# Shaping a nanobody against a DUF1971 protein

The target is a DUF1971 domain-containing protein from Sneathiella: MADPFQNLTKYSETPVFTEKSVPKSLQAAHSTKPGVWGKLCVLTGGLEFVLEAPVPVATFIQSGNHAVIEPTVRHHVQVTQPVTFKVEFYRG

The starting nanobody is: QVQLVESGGGLVQPGGRLRLSCAASGFTGEISLMQWYRQSPGTERELVAAIFIHFNLIDYGDSVKGRFTISRDNAKTTVYLEMNSLKPEDTATYYCSARALSGKYWGRGTQVTVSS

Backbone model:
């Protein structure tokens, strides 16, 4: 499978968040702006990444792995254990 | 050079309102996050409001929710903090910050004093 970020340019990123610093708003449904891709990188620990489909789909993301946030797709994170993570922003 | 310049601070009576501005200039890359923090002497800086530009997302500290509004000027890289129903507890130096790939930047701060 081709890397969805292969032809995209990283242009911004969030601070590193922890289970204590993660914004409440990231734990409720939200999305990126049109044309903006997100790479949610888990640095230590793990979290649940939840896509807001008609039926939500949850994936547990462990350290060293990432979730793909496609433009405008609604999602949230669930933080139930120690974790550090950031979101890197990409566009074409 | 990168600059963040706050303005709009001052002395106001309890129940009053103020509007703070933070003008960003000199950034070569895109800003992803603009925030207002505040700090009273002897305390840690406290997050007041954040605007996550790429997420269409705004977040507020619990103590100001419902009273303060953060907004952004689309034509300029300026962020505002509209402060209503001000209380003596809101007395602090208010700092603007911005995040880009080059790092996190801080303004010099503007003083807000709420006192009768």

The site combines a target strand and loop running from K10 to F17, a short helix at K24 to L26, and a loop from H30 to K33, with hydrophobic I69, V87 and F89 nearby. Residues are numbered sequentially along each chain, not by an antibody scheme. All structures and binding effects here come from computational prediction, not laboratory measurement.

## CDR2 and the target's H30 to K33 loop

What happens with F to Q at position 55 in CDR2, plus L to I at position 101 in CDR3? The modelled interaction gets weaker. Binder F55 originally nestles among target L26, H30, T32, I69, V87 and F89, while binder L101 lies along target Y11 to E13. Polar glutamine may suit that largely hydrophobic pocket badly, but the variant cannot be placed reliably, and either substitution could be responsible.

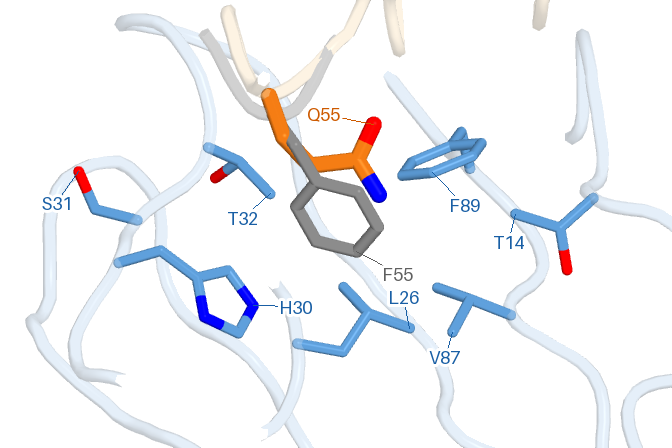
F to Q at position 55 near target L26, H30 and F89, with the old side chain gray, the new one orange and target residues blue. Dashes in these pictures mark polar contacts in a single prediction; a bond that most other predictions lack is treated as absent in the text.

How about I to T at position 53 with N to S at position 56? This is a poorer predicted binder than the start. Both original CDR2 residues meet target K33, I53 through a backbone hydrogen bond and N56 through packing. Threonine could make the same backbone bond, but the variant's placement is uncertain and the cause stays open.

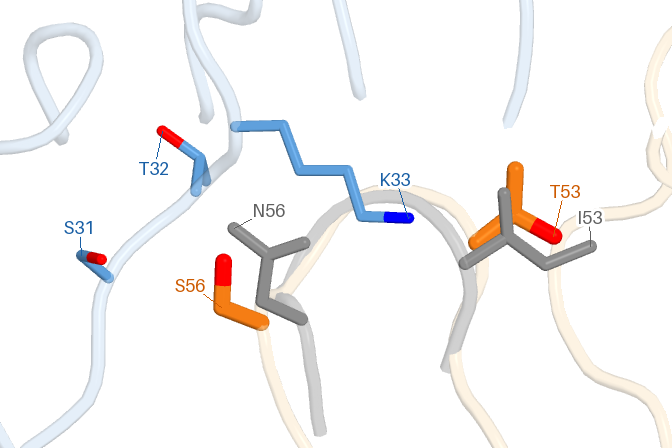
I to T at position 53 and N to S at position 56, beside target S31, T32 and K33.

What does a charge reversal in CDR2, D to R at position 59, do? It is predicted to be damaging. Binder D59 only grazes target P23, K24 and S25, and the variant has no dependable pose. A long, positive side chain may be unwelcome beside the target's lysine.

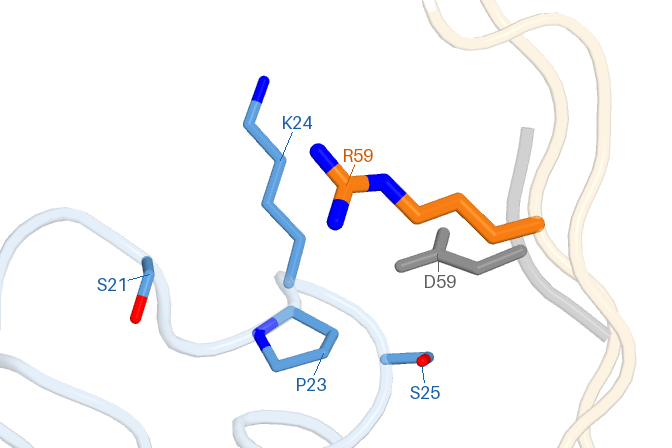
D to R at position 59, near target P23, K24 and S25.

What of N to Q at position 56 together with D to Y at position 59? The modelled interaction weakens. Larger side chains replace one resting on target K33 and another at the edge of the target helix. With no trustworthy structure, their effects cannot be separated.

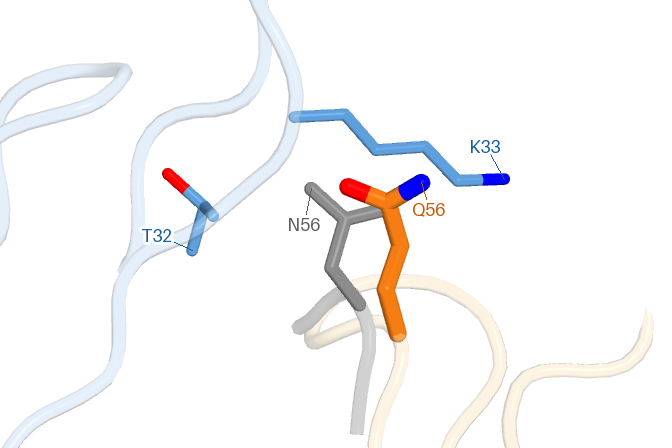
N to Q at position 56, beside target T32 and K33.

Suppose the aromatic ring moves along by one residue, with F to N at position 55 and N to W at position 56? The result is a poorer predicted binder, so the start remains the best design so far. Its binding mode is unresolved, but a ring at the position facing target K33 may be no replacement for one in the pocket.

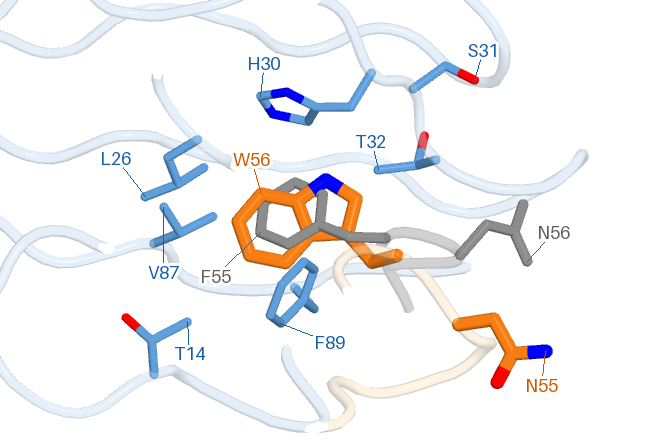
F to N at position 55 and N to W at position 56, with target L26, H30, T32 and F89.

## CDR2 along the target helix

How does the design respond to F to Y at position 52 and L to A at position 57? The modelled interaction gets much stronger, making this the best design so far. Binder residue 52 touches target P23 with either ring. Binder L57 leans on target S25 and H30, whereas alanine just brushes S25. Meanwhile, binder D59 settles against target S25 and hydrogen bonds to its backbone. The smaller residue may let the helix approach, though this pair alone cannot assign credit.

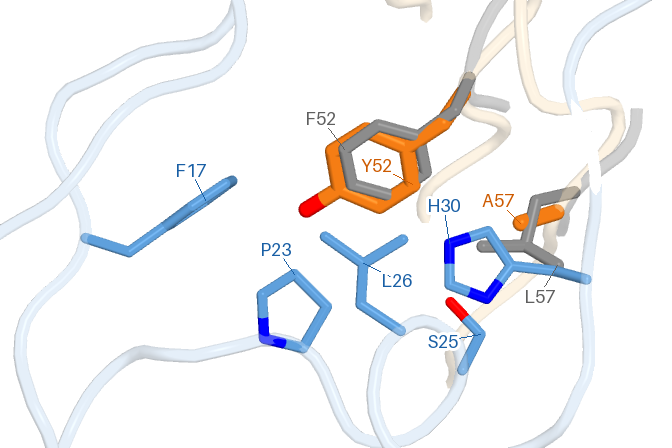
F to Y at position 52 and L to A at position 57, near target P23, S25 and H30.

With Y52 and A57 carried forward, what does D to E at position 59 do? It makes a far poorer predicted binder. In the best design so far, D59 sits against target P23 and S25, hydrogen bonding to the backbone of K24 and S25 and to the S25 side chain. The variant cannot be positioned with confidence, but since glutamate keeps the charge, its extra length is the likely problem.

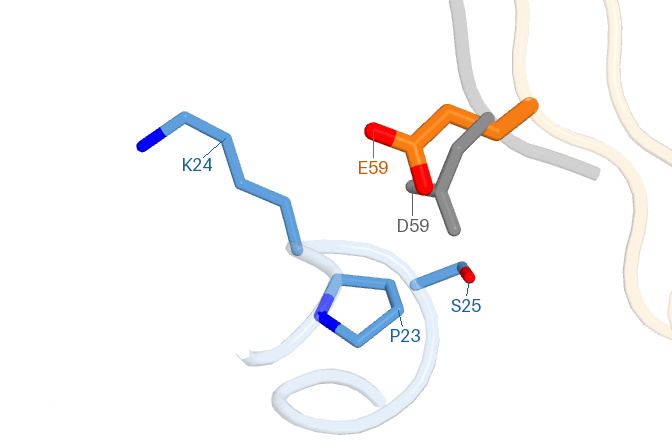
D to E at position 59, beside target P23, K24 and S25.

And D to Y at position 59 on its own? This is predicted to be severely damaging, and no reliable complex emerges. A bulky, neutral ring probably cannot reproduce the hydrogen bonds that a compact carboxylate makes at the start of the target helix.

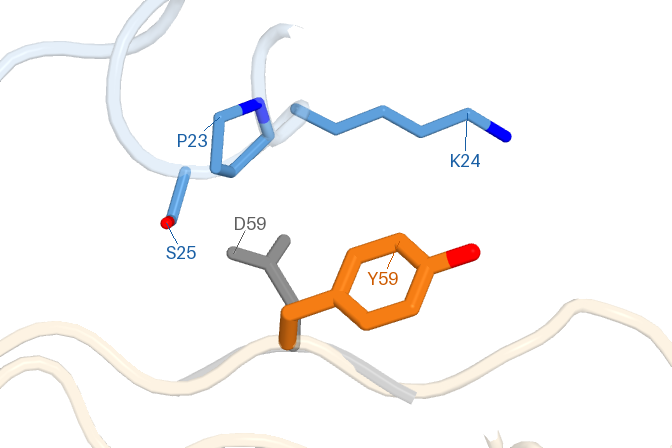
D to Y at position 59, with target P23, K24 and S25.

## Across CDR2 and CDR3

What comes of adding a hydroxyl, with F to Y at position 55? The modelled interaction gets weaker. Both rings contact target L26, H30, T32, V87 and F89, so the contacts do not explain the loss. Burying a polar group among hydrophobic side chains may carry a cost.

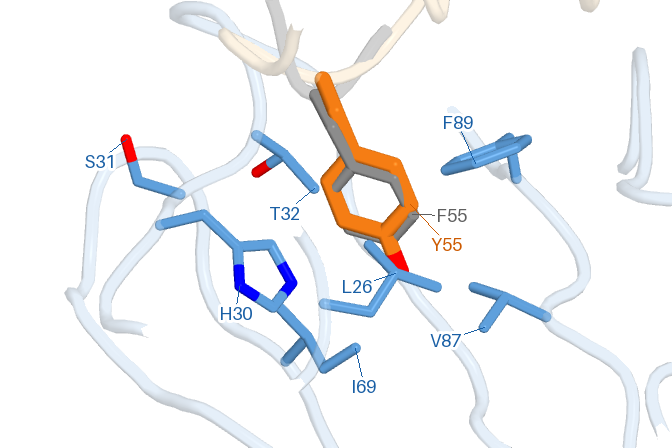
F to Y at position 55, among target L26, H30, I69, V87 and F89.

How does D to Y at position 59 fare alongside L to N at position 101? It is a much poorer predicted binder, with no settled pose. The pair removes both the carboxylate at the target helix and the leucine lying against target Y11 and S12. The tyrosine is very costly alone, so this trial says little about the asparagine.

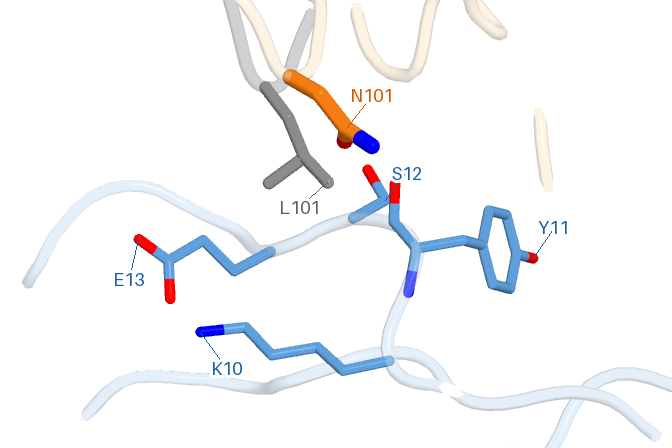
L to N at position 101, laid onto the earlier design's pose near target Y11, S12 and E13.

What about R to L at position 99 in CDR3? The substitution is predicted to be tolerated, with essentially no change, and is not kept. Arginine rests on target P15, and leucine touches both T14 and P15. A positive charge here appears dispensable.

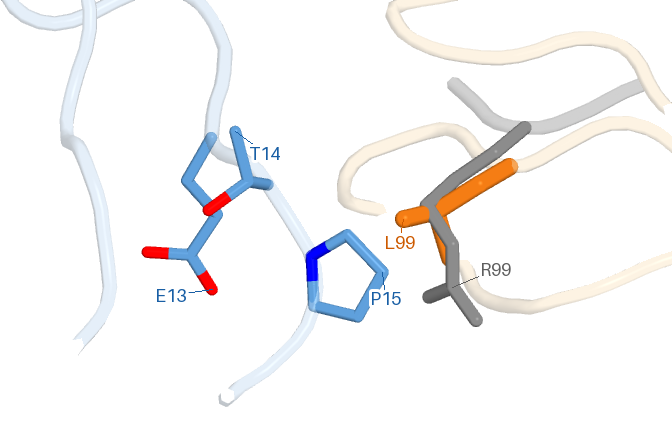
R to L at position 99, beside target E13, T14 and P15.

What follows from F to I at position 55? The modelled interaction becomes far weaker. Isoleucine retains contact with target T32 and F89 but loses L26, H30 and V87. Hydrophobicity alone seems insufficient, as a short, branched side chain cannot span the pocket the way a flat ring does.

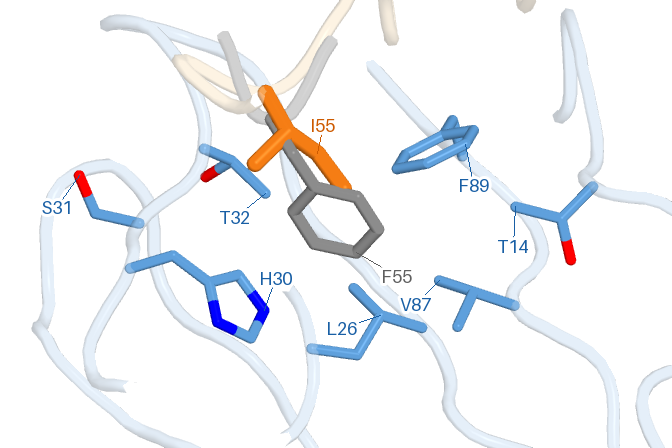
F to I at position 55, with target L26, H30, T32, V87 and F89.

What if an amide replaces the acid, with D to N at position 59? This is predicted to be highly damaging, leaving the binder's placement uncertain. Asparagine matches aspartate in size but loses the charge and trades an acceptor oxygen for a donor group. Backbone NH groups at the start of a helix, where target K24 and S25 sit, generally favor a negative partner. Together with the glutamate trial, this suggests that both charge and length matter.

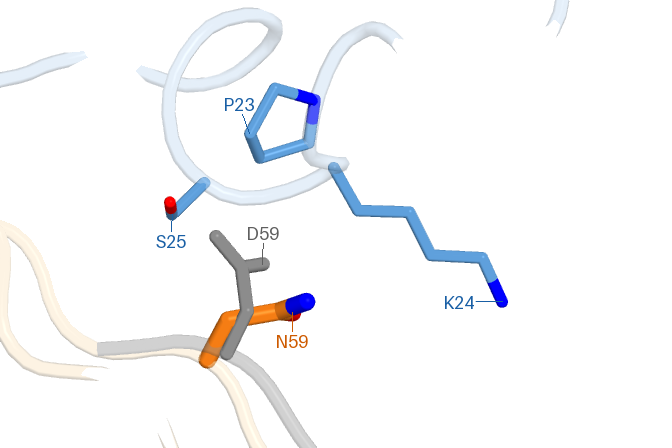
D to N at position 59, near target P23, K24 and S25.

What does reverting Y to F at position 52 do while A57 stays? It gives a far better predicted binder, now the best design so far. Where tyrosine meets only target P23, phenylalanine reaches T14, F17, P23 and L26. Binder E30, in CDR1, also gains a backbone hydrogen bond to target S12. Without the hydroxyl, the ring can probably sink further into this hydrophobic patch. The design now differs from the start only by A57, so the earlier gain traces to the alanine.

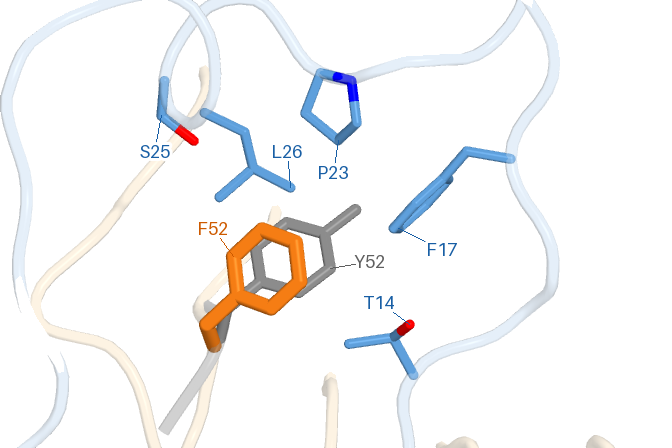
Y to F at position 52, among target T14, F17, P23 and L26.

Building on F52 and A57, how does R to Y at position 99 turn out? The modelled interaction gets stronger, and Y99 joins the best design so far. Tyrosine covers target T14 as well as P15, arginine's partner. Leucine reaches the same residues without benefit, albeit in the Y52 design, so the added contact is not a full explanation. Aromatic rings often stack well on proline, which may be the difference.

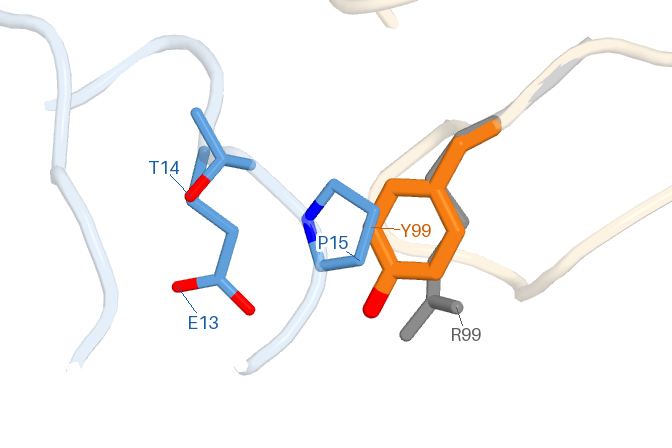
R to Y at position 99, beside target E13, T14 and P15.

## The CDR2 tip and its flank

With Y99 in place, what is the effect of H to Y at position 54 and F to K at position 55? The pair is predicted to be very damaging. Binder H54 hydrogen bonds to target Y11 and S12, lies against Y11 and F89, and pairs backbones with K33. Tyrosine could disturb that network, while lysine would bring a charge into the pocket that binder F55 fills. No credible pose emerges, and neither substitution can be singled out.

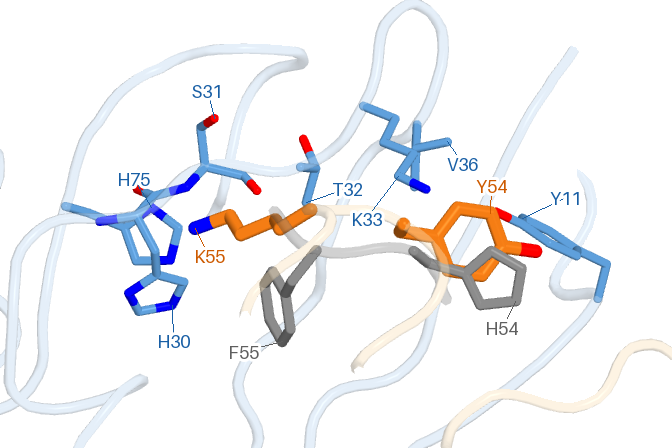
H to Y at position 54 and F to K at position 55, laid onto the earlier design's pose near target Y11, H30, T32 and K33.

What happens on changing A back to L at position 57? The modelled interaction gets weaker, so alanine stays. Leucine presses on target S25 and H30, which alanine only skims, and binder H54 and Y99 add packing with target S12 and E13, respectively. However, binder F52 loses target L26, binder E30 and N56 lose backbone hydrogen bonds with target S12 and S31, and binder K76 comes near the like-charged target K33. The extra bulk seems to shift the nanobody into a less favorable fit.

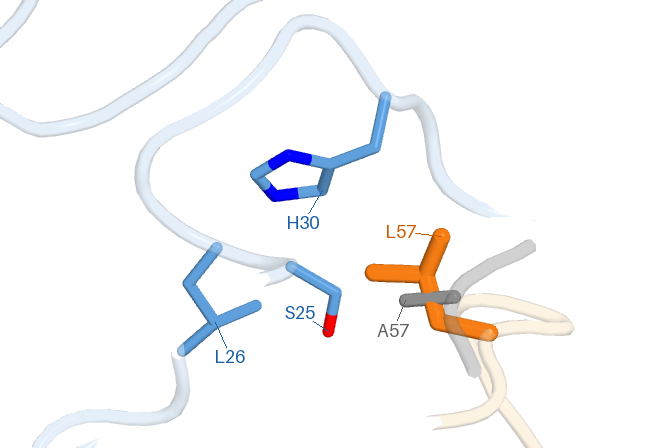
A to L at position 57, near target S25, L26 and H30.

## The whole interface

The best design overall, a far better predicted binder than the start, carries L to A at position 57 and R to Y at position 99: QVQLVESGGGLVQPGGRLRLSCAASGFTGEISLMQWYRQSPGTERELVAAIFIHFNAIDYGDSVKGRFTISRDNAKTTVYLEMNSLKPEDTATYYCSAYALSGKYWGRGTQVTVSS

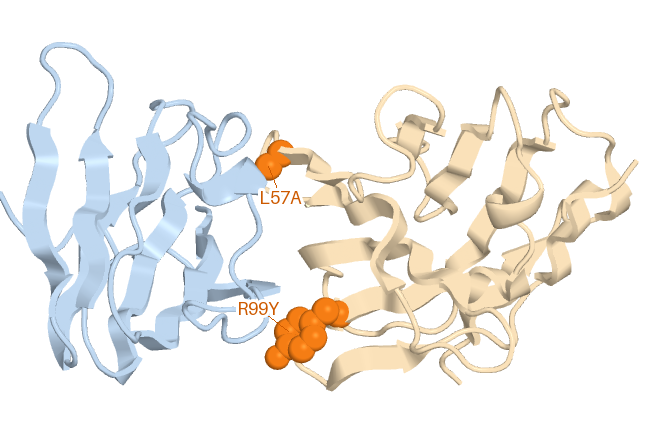
The final complex, with the target pale blue, the binder pale orange and the side chains that differ from the start as orange spheres.

The predictions favor a binder anchored by CDR2. Phenylalanine suits position 55, in the pocket lined by target L26, I69, V87 and F89, and position 52, against target F17, P23 and L26. Position 59 calls for aspartate, short and negative, at the start of the target helix. A small alanine at 57 appears to let these neighbors seat fully, and in CDR3, tyrosine at 99 is favored over target T14 and P15.

The best model also retains binder H54's hydrogen bonds and has salt bridges from binder E30 to target R91 and from binder D62 to target K24, though no trial isolates their value. The predictions argue against hydroxyls on the rings at 52 and 55, a smaller or polar residue at 55, leucine's bulk at 57, and a longer, neutral or positive side chain at 59.